Mutating a minibinder against a bacterial phage-related protein

The target is a phage-related protein from bacteria, or possibly one domain of it: MPRARRPLVWISRSKKVFDRFPDEVQVAMGRALVLVQEGAREIPSAKPLAQGILKGLGVVELIEDFDGDTYRTVYTAKIGSVVAILHAFKKKSTSGIATPQHEIRLIRDRYRAAVRLYSDKANRHRR

The starting minibinder, our first reference, is: MSKKLTPEERKDAIKDLEEKIAEIIEDLNEMASGNASPEELEESKREAEAEIIEIEKAIKELKQ

Computed backbone of the complex, before any changes:
Amino acid sequence: MPRARRPLVWISRSKKVFDRFPDEVQVAMGRALVLVQEGAREIPSAKPLAQGILKGLGVVELIEDFDGDTYRTVYTAKIGSVVAILHAFKKKSTSGIATPQHEIRLIRDRYRAAVRLYSDKANRHRR
Amino acid sequence: MSKKLTPEERKDAIKDLEEKIAEIIEDLNEMASGNASPEELEESKREAEAEIIEIEKAIKELKQ
């Protein structure tokens, strides 16, 4: 059977932010996201994001450095049959600083939204 | 002690957060003038309001 490609869904304004990334970053991250959609075991530049309240949610960040800045796209493949893009942001070149807490809370809130929209429990069988 | 941001780093972080709010508002304006349905626009406004509230909390914390 051909390999199924899971649909890519962009939560909230994550696509708008991603679209403002430099073209080179969008290309690199787009290639990685296709691999995620195909279920590849190794995803370049991907790193689990398990900071604080995100522990155990299966949230992953793609990281690309370009022209002195760091770009990040946050996704999960653990909700239903989709790859949900939860957040995208640029982090200025203050290396070593953890993801700010407001970004972590936003990602958690969007994770919850993605569960409501795309989990198998959200499907037509609910009472 | 030394893990706190310098005054210049704090100023830059606040500026970045203020720019993020401006980008959110611009994105909503573009959606309003585009093909978004009224329902899509309203959902996007509600989520943007929540996002801006969190960003404003972060700015307030940086100014303390």

All structures and changes in binding described here are predicted, not measured.

The first candidate makes two mutations in the binder's first helix, I to L at position 24 and E to Q at position 30. Neither original residue has reliable contacts, since the starting design cannot be placed confidently on the target. Our model estimates that the pair diminishes binding. The placement remains uncertain, so contacts offer no explanation, and the reference stays.

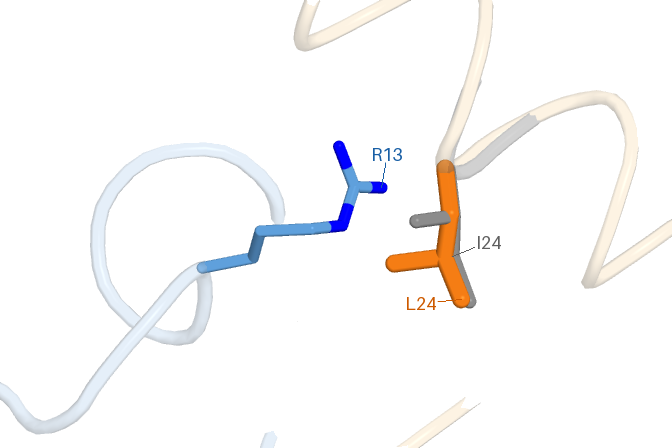
I to L at position 24 near target R13, with the old binder overlaid on the new pose; close-ups show old side chains in gray, new ones in orange and target residues in blue. Throughout, dashed lines are the polar contacts of just the one model drawn; only those that persist from model to model count as bonds in the text.

The next candidate changes the same isoleucine, I to V at position 24. When valine is introduced, the predicted complex is tighter. The binder now takes a defined pose, with V24 grazing R13 in a target loop. Valine is one carbon smaller and may let the helix settle against the target. This becomes the reference.

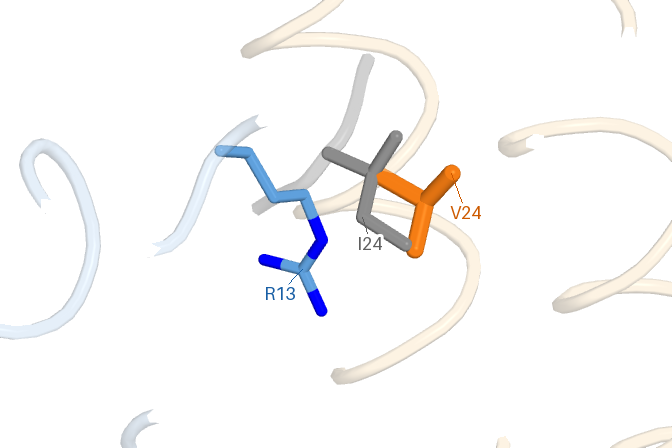
I to V at position 24, beside target R13.

Four mutations come together: K to Y at position 20, V to L at position 24, D to V at position 27 and, in the second helix, E to A at position 51. Binder K20 forms a salt bridge with target E103, and V24 grazes R13. D27 pairs with target R13 and R20, and E51 with target R13 and R110. Following these mutations, predicted binding is greatly reduced. No reliable pose remains. Removing three charged partners at once is a likely cause, though no single mutation can be blamed.

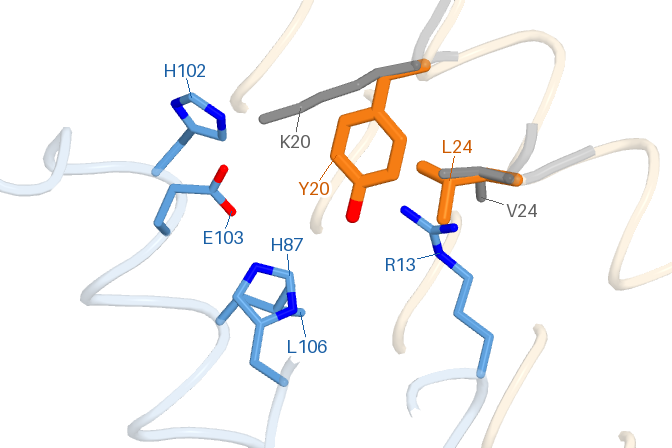
K to Y at position 20 and V to L at position 24, overlaid on the reference pose near target R13, H87 and E103.

Next is E to H at position 54, in the second helix, where the glutamate rests against target H102 and R105. The variant is predicted to bind more strongly than the reference. H54 lies against R105, L106 and D109 on a target helix and hydrogen bonds to D109. A ring that can donate a hydrogen bond probably suits this aspartate better than another acid does. The mutation is kept.

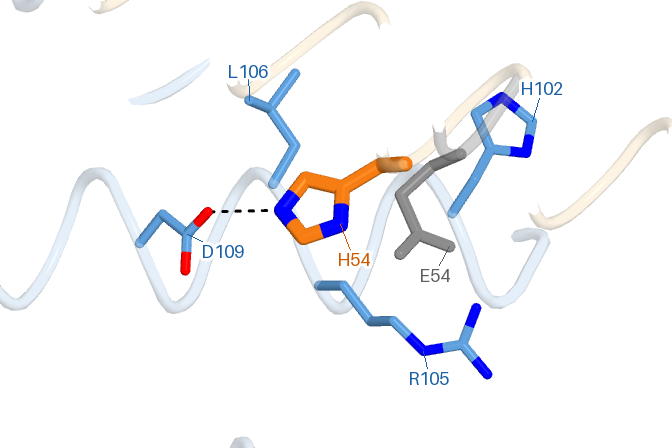
E to H at position 54, with target H102, R105, L106 and D109.

The following candidate combines K to R at position 20 with K to E at position 57. Binder K20 pairs with target E103, while K57 sits near the similarly charged target R105. As far as predicted binding goes, the pair is beneficial. Binder R20 keeps the salt bridge and adds a hydrogen bond to H87 on a target strand, although it approaches the positive R13. E57 makes no lasting contact. The added bond, the relief of repulsion at position 57, or both may account for the gain. Both mutations enter the reference.

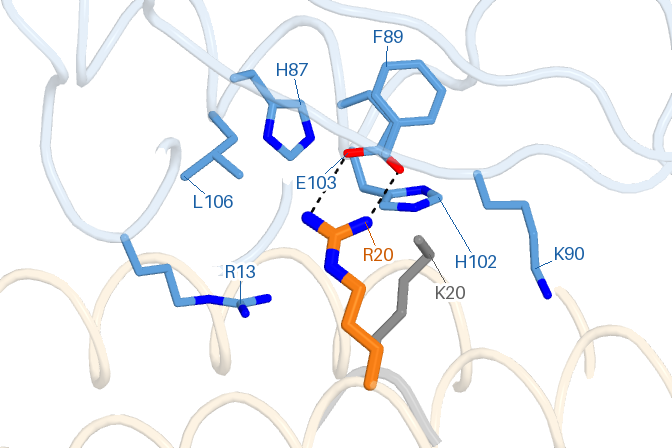
K to R at position 20, with target R13, H87, F89 and E103.

We now try V to A at position 24, H to E at position 54, E to K at position 57 and A to G at position 58. V24 packs against target R13, H54 bonds to D109, E57 has no steady partner and A58 leans on H102. Our model estimates that binding hardly changes. A24 and G58 only brush their partners, and K57 again lies near target R105. E54 forms a salt bridge with R105 but sits close to the acidic D109. Gains and losses may cancel, and the reference stays.

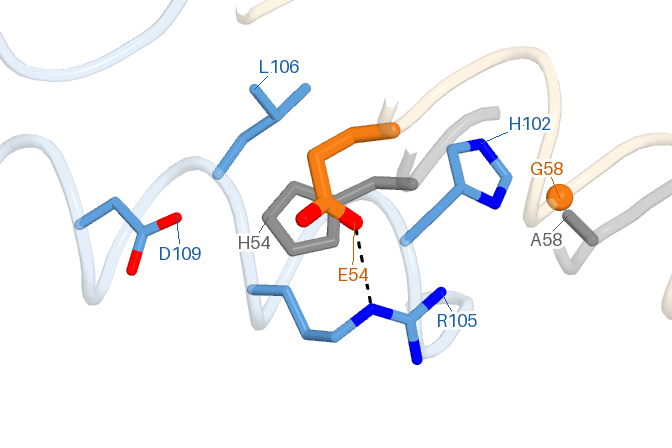
H to E at position 54 and A to G at position 58, with target H102, R105, L106 and D109.

Another candidate pairs I to K at position 53 with A to G at position 58. I53 has no lasting target contact, and A58 rests on target H102. When these are introduced, the modelled complex is about as tight as before. K53 finds no partner, and G58 skims H102 and R105. Binder E57 and E61 gain salt bridges to R105, apparently without net benefit, so neither mutation is adopted here.

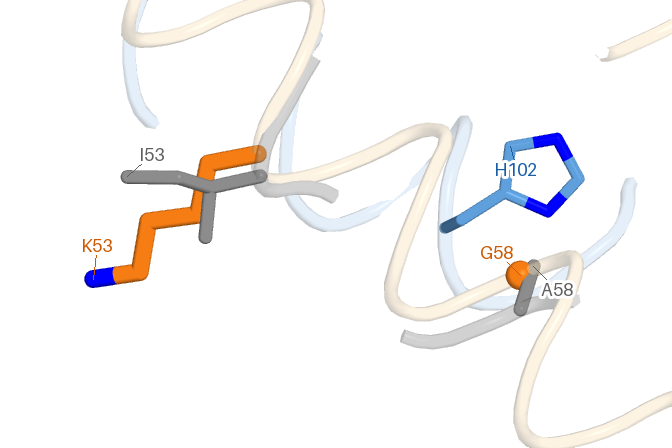
A to G at position 58 and I to K at position 53, with target H102.

A to G at position 58 is then tested alone, removing the methyl group that touches target H102. Following this mutation, predicted binding is essentially unaltered. Binder E57 and E61 again reach R105, perhaps making up for the lost packing. The reference stands.

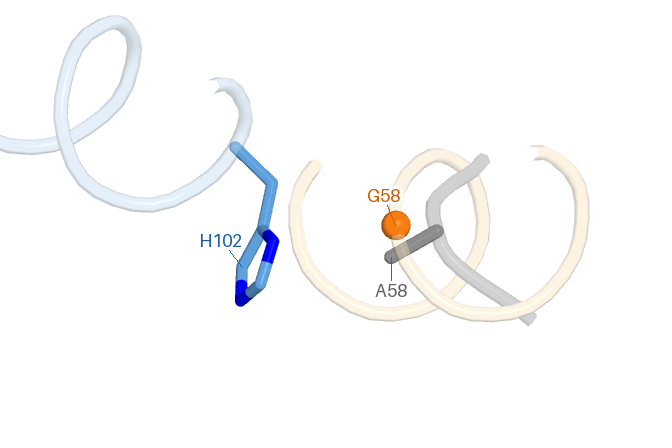
A to G at position 58, beside target H102.

Next comes E to Y at position 51, where the glutamate bridges target R13 and R110 and packs against L106. The variant is expected to bind far less strongly than the reference. Y51 contacts H102, E103 and L106 and hydrogen bonds to E103, but both of the glutamate's salt bridges are gone. Aromatic packing seems a poor substitute for a negative charge between two arginines, and the mutation is dropped.

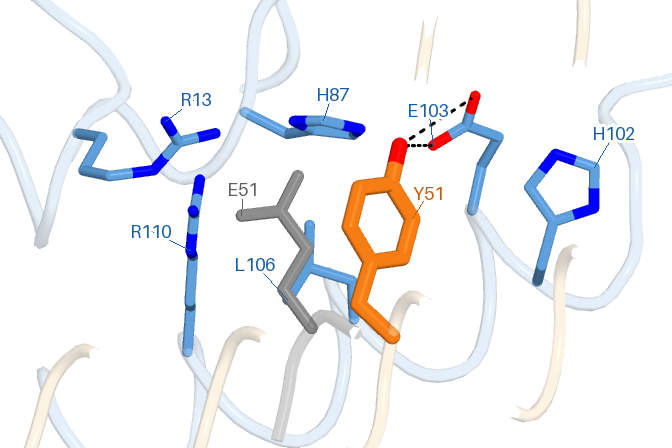
E to Y at position 51, with target R13, H102, E103, L106 and R110.

This candidate carries L to E at position 17, V to T at position 24, E to A at position 30 and E to D at position 51. L17 packs against target H102 and V24 against R13, while E30 pairs with K16, and E51 with R13 and R110. For predicted binding, the set is highly detrimental. E17 gains bonds to target K91 and H102 but lies near the acidic E103. T24 hydrogen bonds to R13, and A30 loses K16. D51 keeps both salt bridges but no longer touches L106. Repulsion and lost packing may outweigh the new bonds, though the causes cannot be separated.

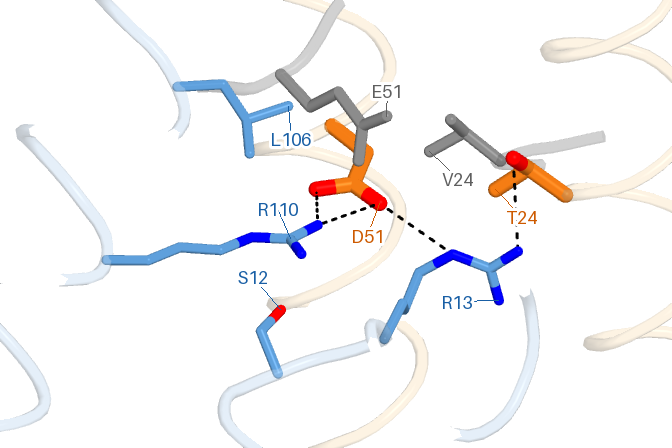
E to D at position 51 and V to T at position 24, with target S12, R13, L106 and R110.

We next apply E to P at position 23, D to Q at position 27, E to F at position 47 and E to Q at position 51. E23 pairs with target R20, E47 hydrogen bonds to S12, and D27 and E51 hold their arginine partners. Our model estimates that binding falls sharply. The candidate has no dependable pose. Four acids facing a largely basic surface are gone, and proline may also distort the first helix.

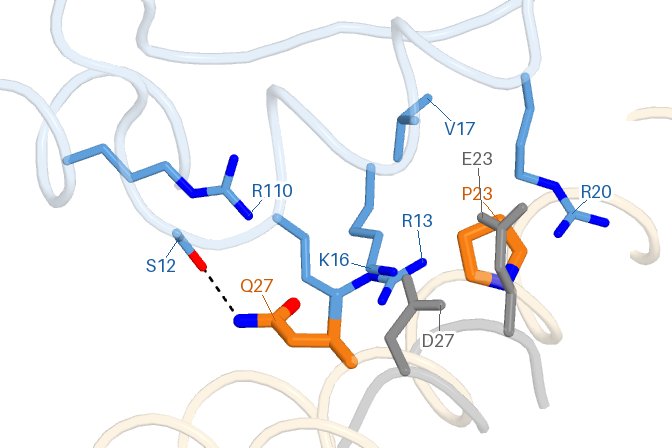
D to Q at position 27 and E to P at position 23, with target R13, K16 and R20.

H to E at position 54 now appears alone, replacing the residue that packs against target R105 and L106 and bonds to D109. When it is introduced, the predicted complex is much weaker. The pose shifts, and E54 is left near D109, where repulsion is likely. The same mutation was tolerated alongside changes at positions 24, 57 and 58, so its cost appears to depend on context. H54 stays.

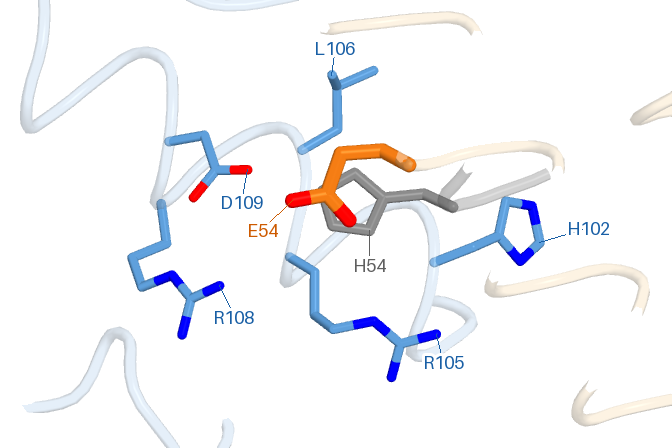
H to E at position 54, with target R105, L106 and D109.

E to D at position 30 shortens a side chain that forms a salt bridge with target K16. Following the mutation, computed binding is much the same. D30 only just reaches K16, suggesting that this bridge contributes little. The reference keeps E30.

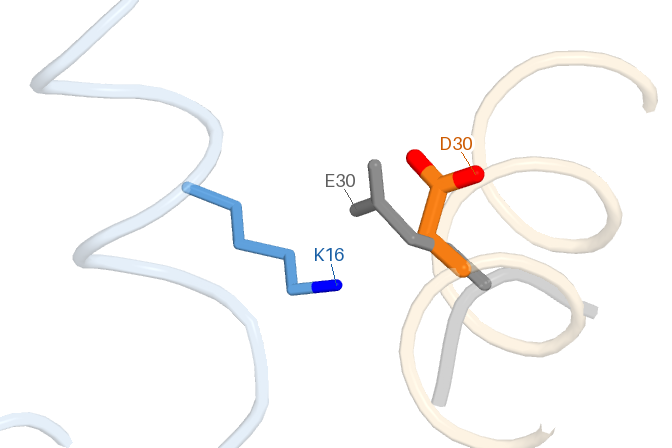
E to D at position 30, beside target K16.

Another set brings E to W at position 23, V to E at position 24, D to W at position 27 and A to Q at position 58. E23 pairs with target R20, D27 with target R13 and R20, V24 packs against R13, and A58 touches H102. In the model, this variant binds far less strongly than the reference. It cannot be positioned reliably. Two bulky tryptophans in place of acids could both crowd the interface and remove its charge pairing, although neither is tested alone.

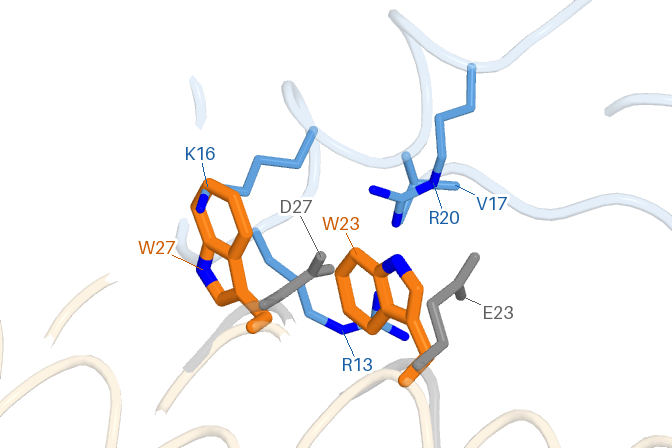
E to W at position 23 and D to W at position 27, overlaid on the reference pose near target R13, K16 and R20.

E to V at position 51 replaces the glutamate that contacts target R13, R110 and L106. As far as predicted binding goes, it is severely detrimental. This one mutation is enough to leave the pose uncertain. As with tyrosine, the likely reason is that a neutral side chain cannot satisfy the two arginines.

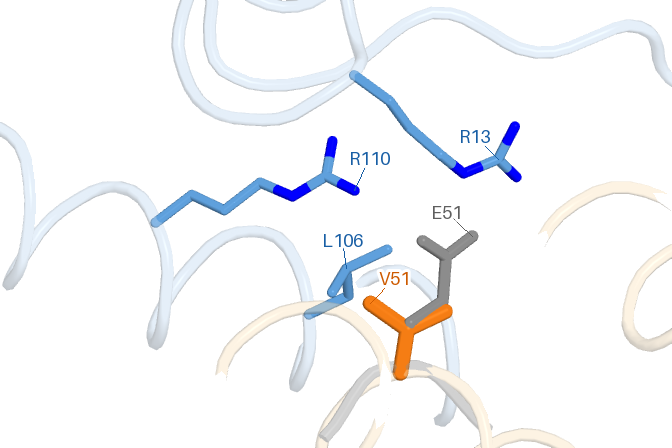
E to V at position 51, overlaid on the reference pose near target R13, L106 and R110.

Next is R to H at position 20, where the binder's arginine bonds to target H87 and E103. Our model estimates that this greatly diminishes binding. The binder shifts, and H20 merely grazes target R13. Shorter and mostly uncharged, histidine probably cannot make the bridge to E103 that lysine and arginine both form. The arginine stays.

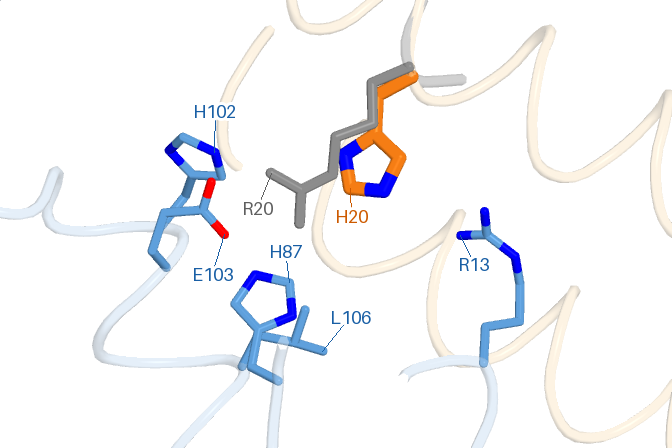
R to H at position 20, with target R13, H87 and E103.

The next candidate has S to A at position 33, A to E at position 50, I to K at position 53 and A to G at position 58. S33 and I53 have no steady target contacts, A50 brushes target D109, and A58 rests on H102. When all four are introduced, the predicted complex is tighter. A33 and K53 remain without partners, E50 packs against D109 despite their shared charge, and G58 skims H102 and R105. Binder E57 and E61 pair with R105. The mutations at 53 and 58 were neutral together, which points to 33, 50 or the combination, but the contacts do not explain the gain. All four join the reference.

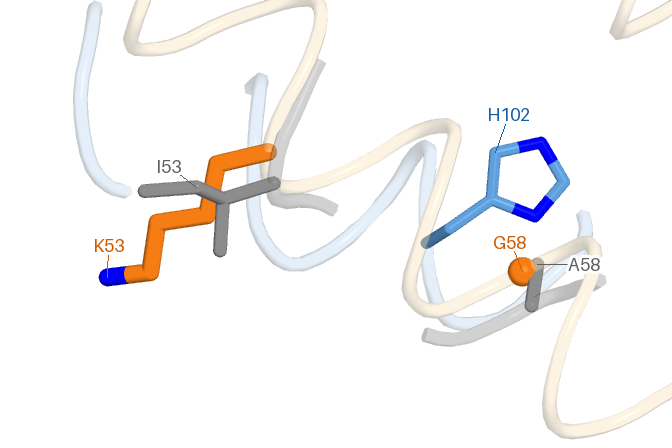
A to G at position 58 and I to K at position 53, with target H102.

S to E at position 44 alters a second-helix residue with no lasting target contact. Following this mutation, predicted binding is reduced. E44 forms salt bridges with target R13 and K16, while binder E50 loses its packing against D109, and E51 against R13. The new acid may disturb an arginine that D27 and E51 already share. The reference stays.

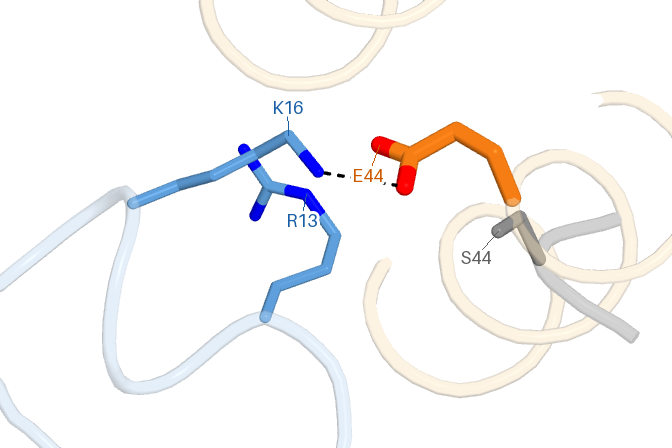
S to E at position 44, with target R13 and K16.

The best design overall is the one that gains A33, E50, K53 and G58 on top of R20, V24, H54 and E57. It has a confidently modelled interface and is predicted to bind far better than the start. Its sequence is: MSKKLTPEERKDAIKDLEERIAEVIEDLNEMAAGNASPEELEESKREAEEEIKHIEEGIKELKQ

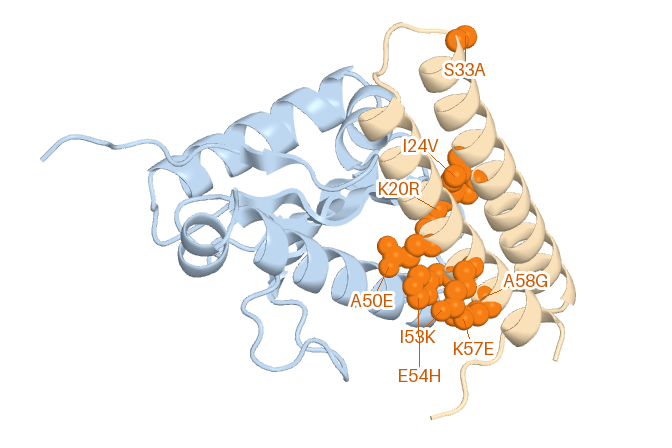
The whole final complex, with the target in pale blue, the binder in pale orange and side chains that differ from the start as orange spheres.

Against this target, the predictions favor a largely acidic binder face with a few specific exceptions. Glutamate at position 51 has the clearest support, bridging target R13 and R110 while packing against L106. Binder D27 pairs with target R13 and R20, though it is only ever mutated alongside other residues. Position 20 favors a long, positive side chain that reaches target E103, position 54 a histidine that bonds to D109, and position 24 a compact residue such as valine against R13. Around these, binder D16 pairs with target K92, L17 packs against H102, E47 rests on S12, and E57 and E61 pair with R105.

The predictions argue against neutral residues at position 51, histidine at 20, a lone change to glutamate at 54, and sets of mutations that strip acids from the interface. They tolerate aspartate at 30 and glycine at 58. They do not reward every added salt bridge, as glutamate at position 44 shows.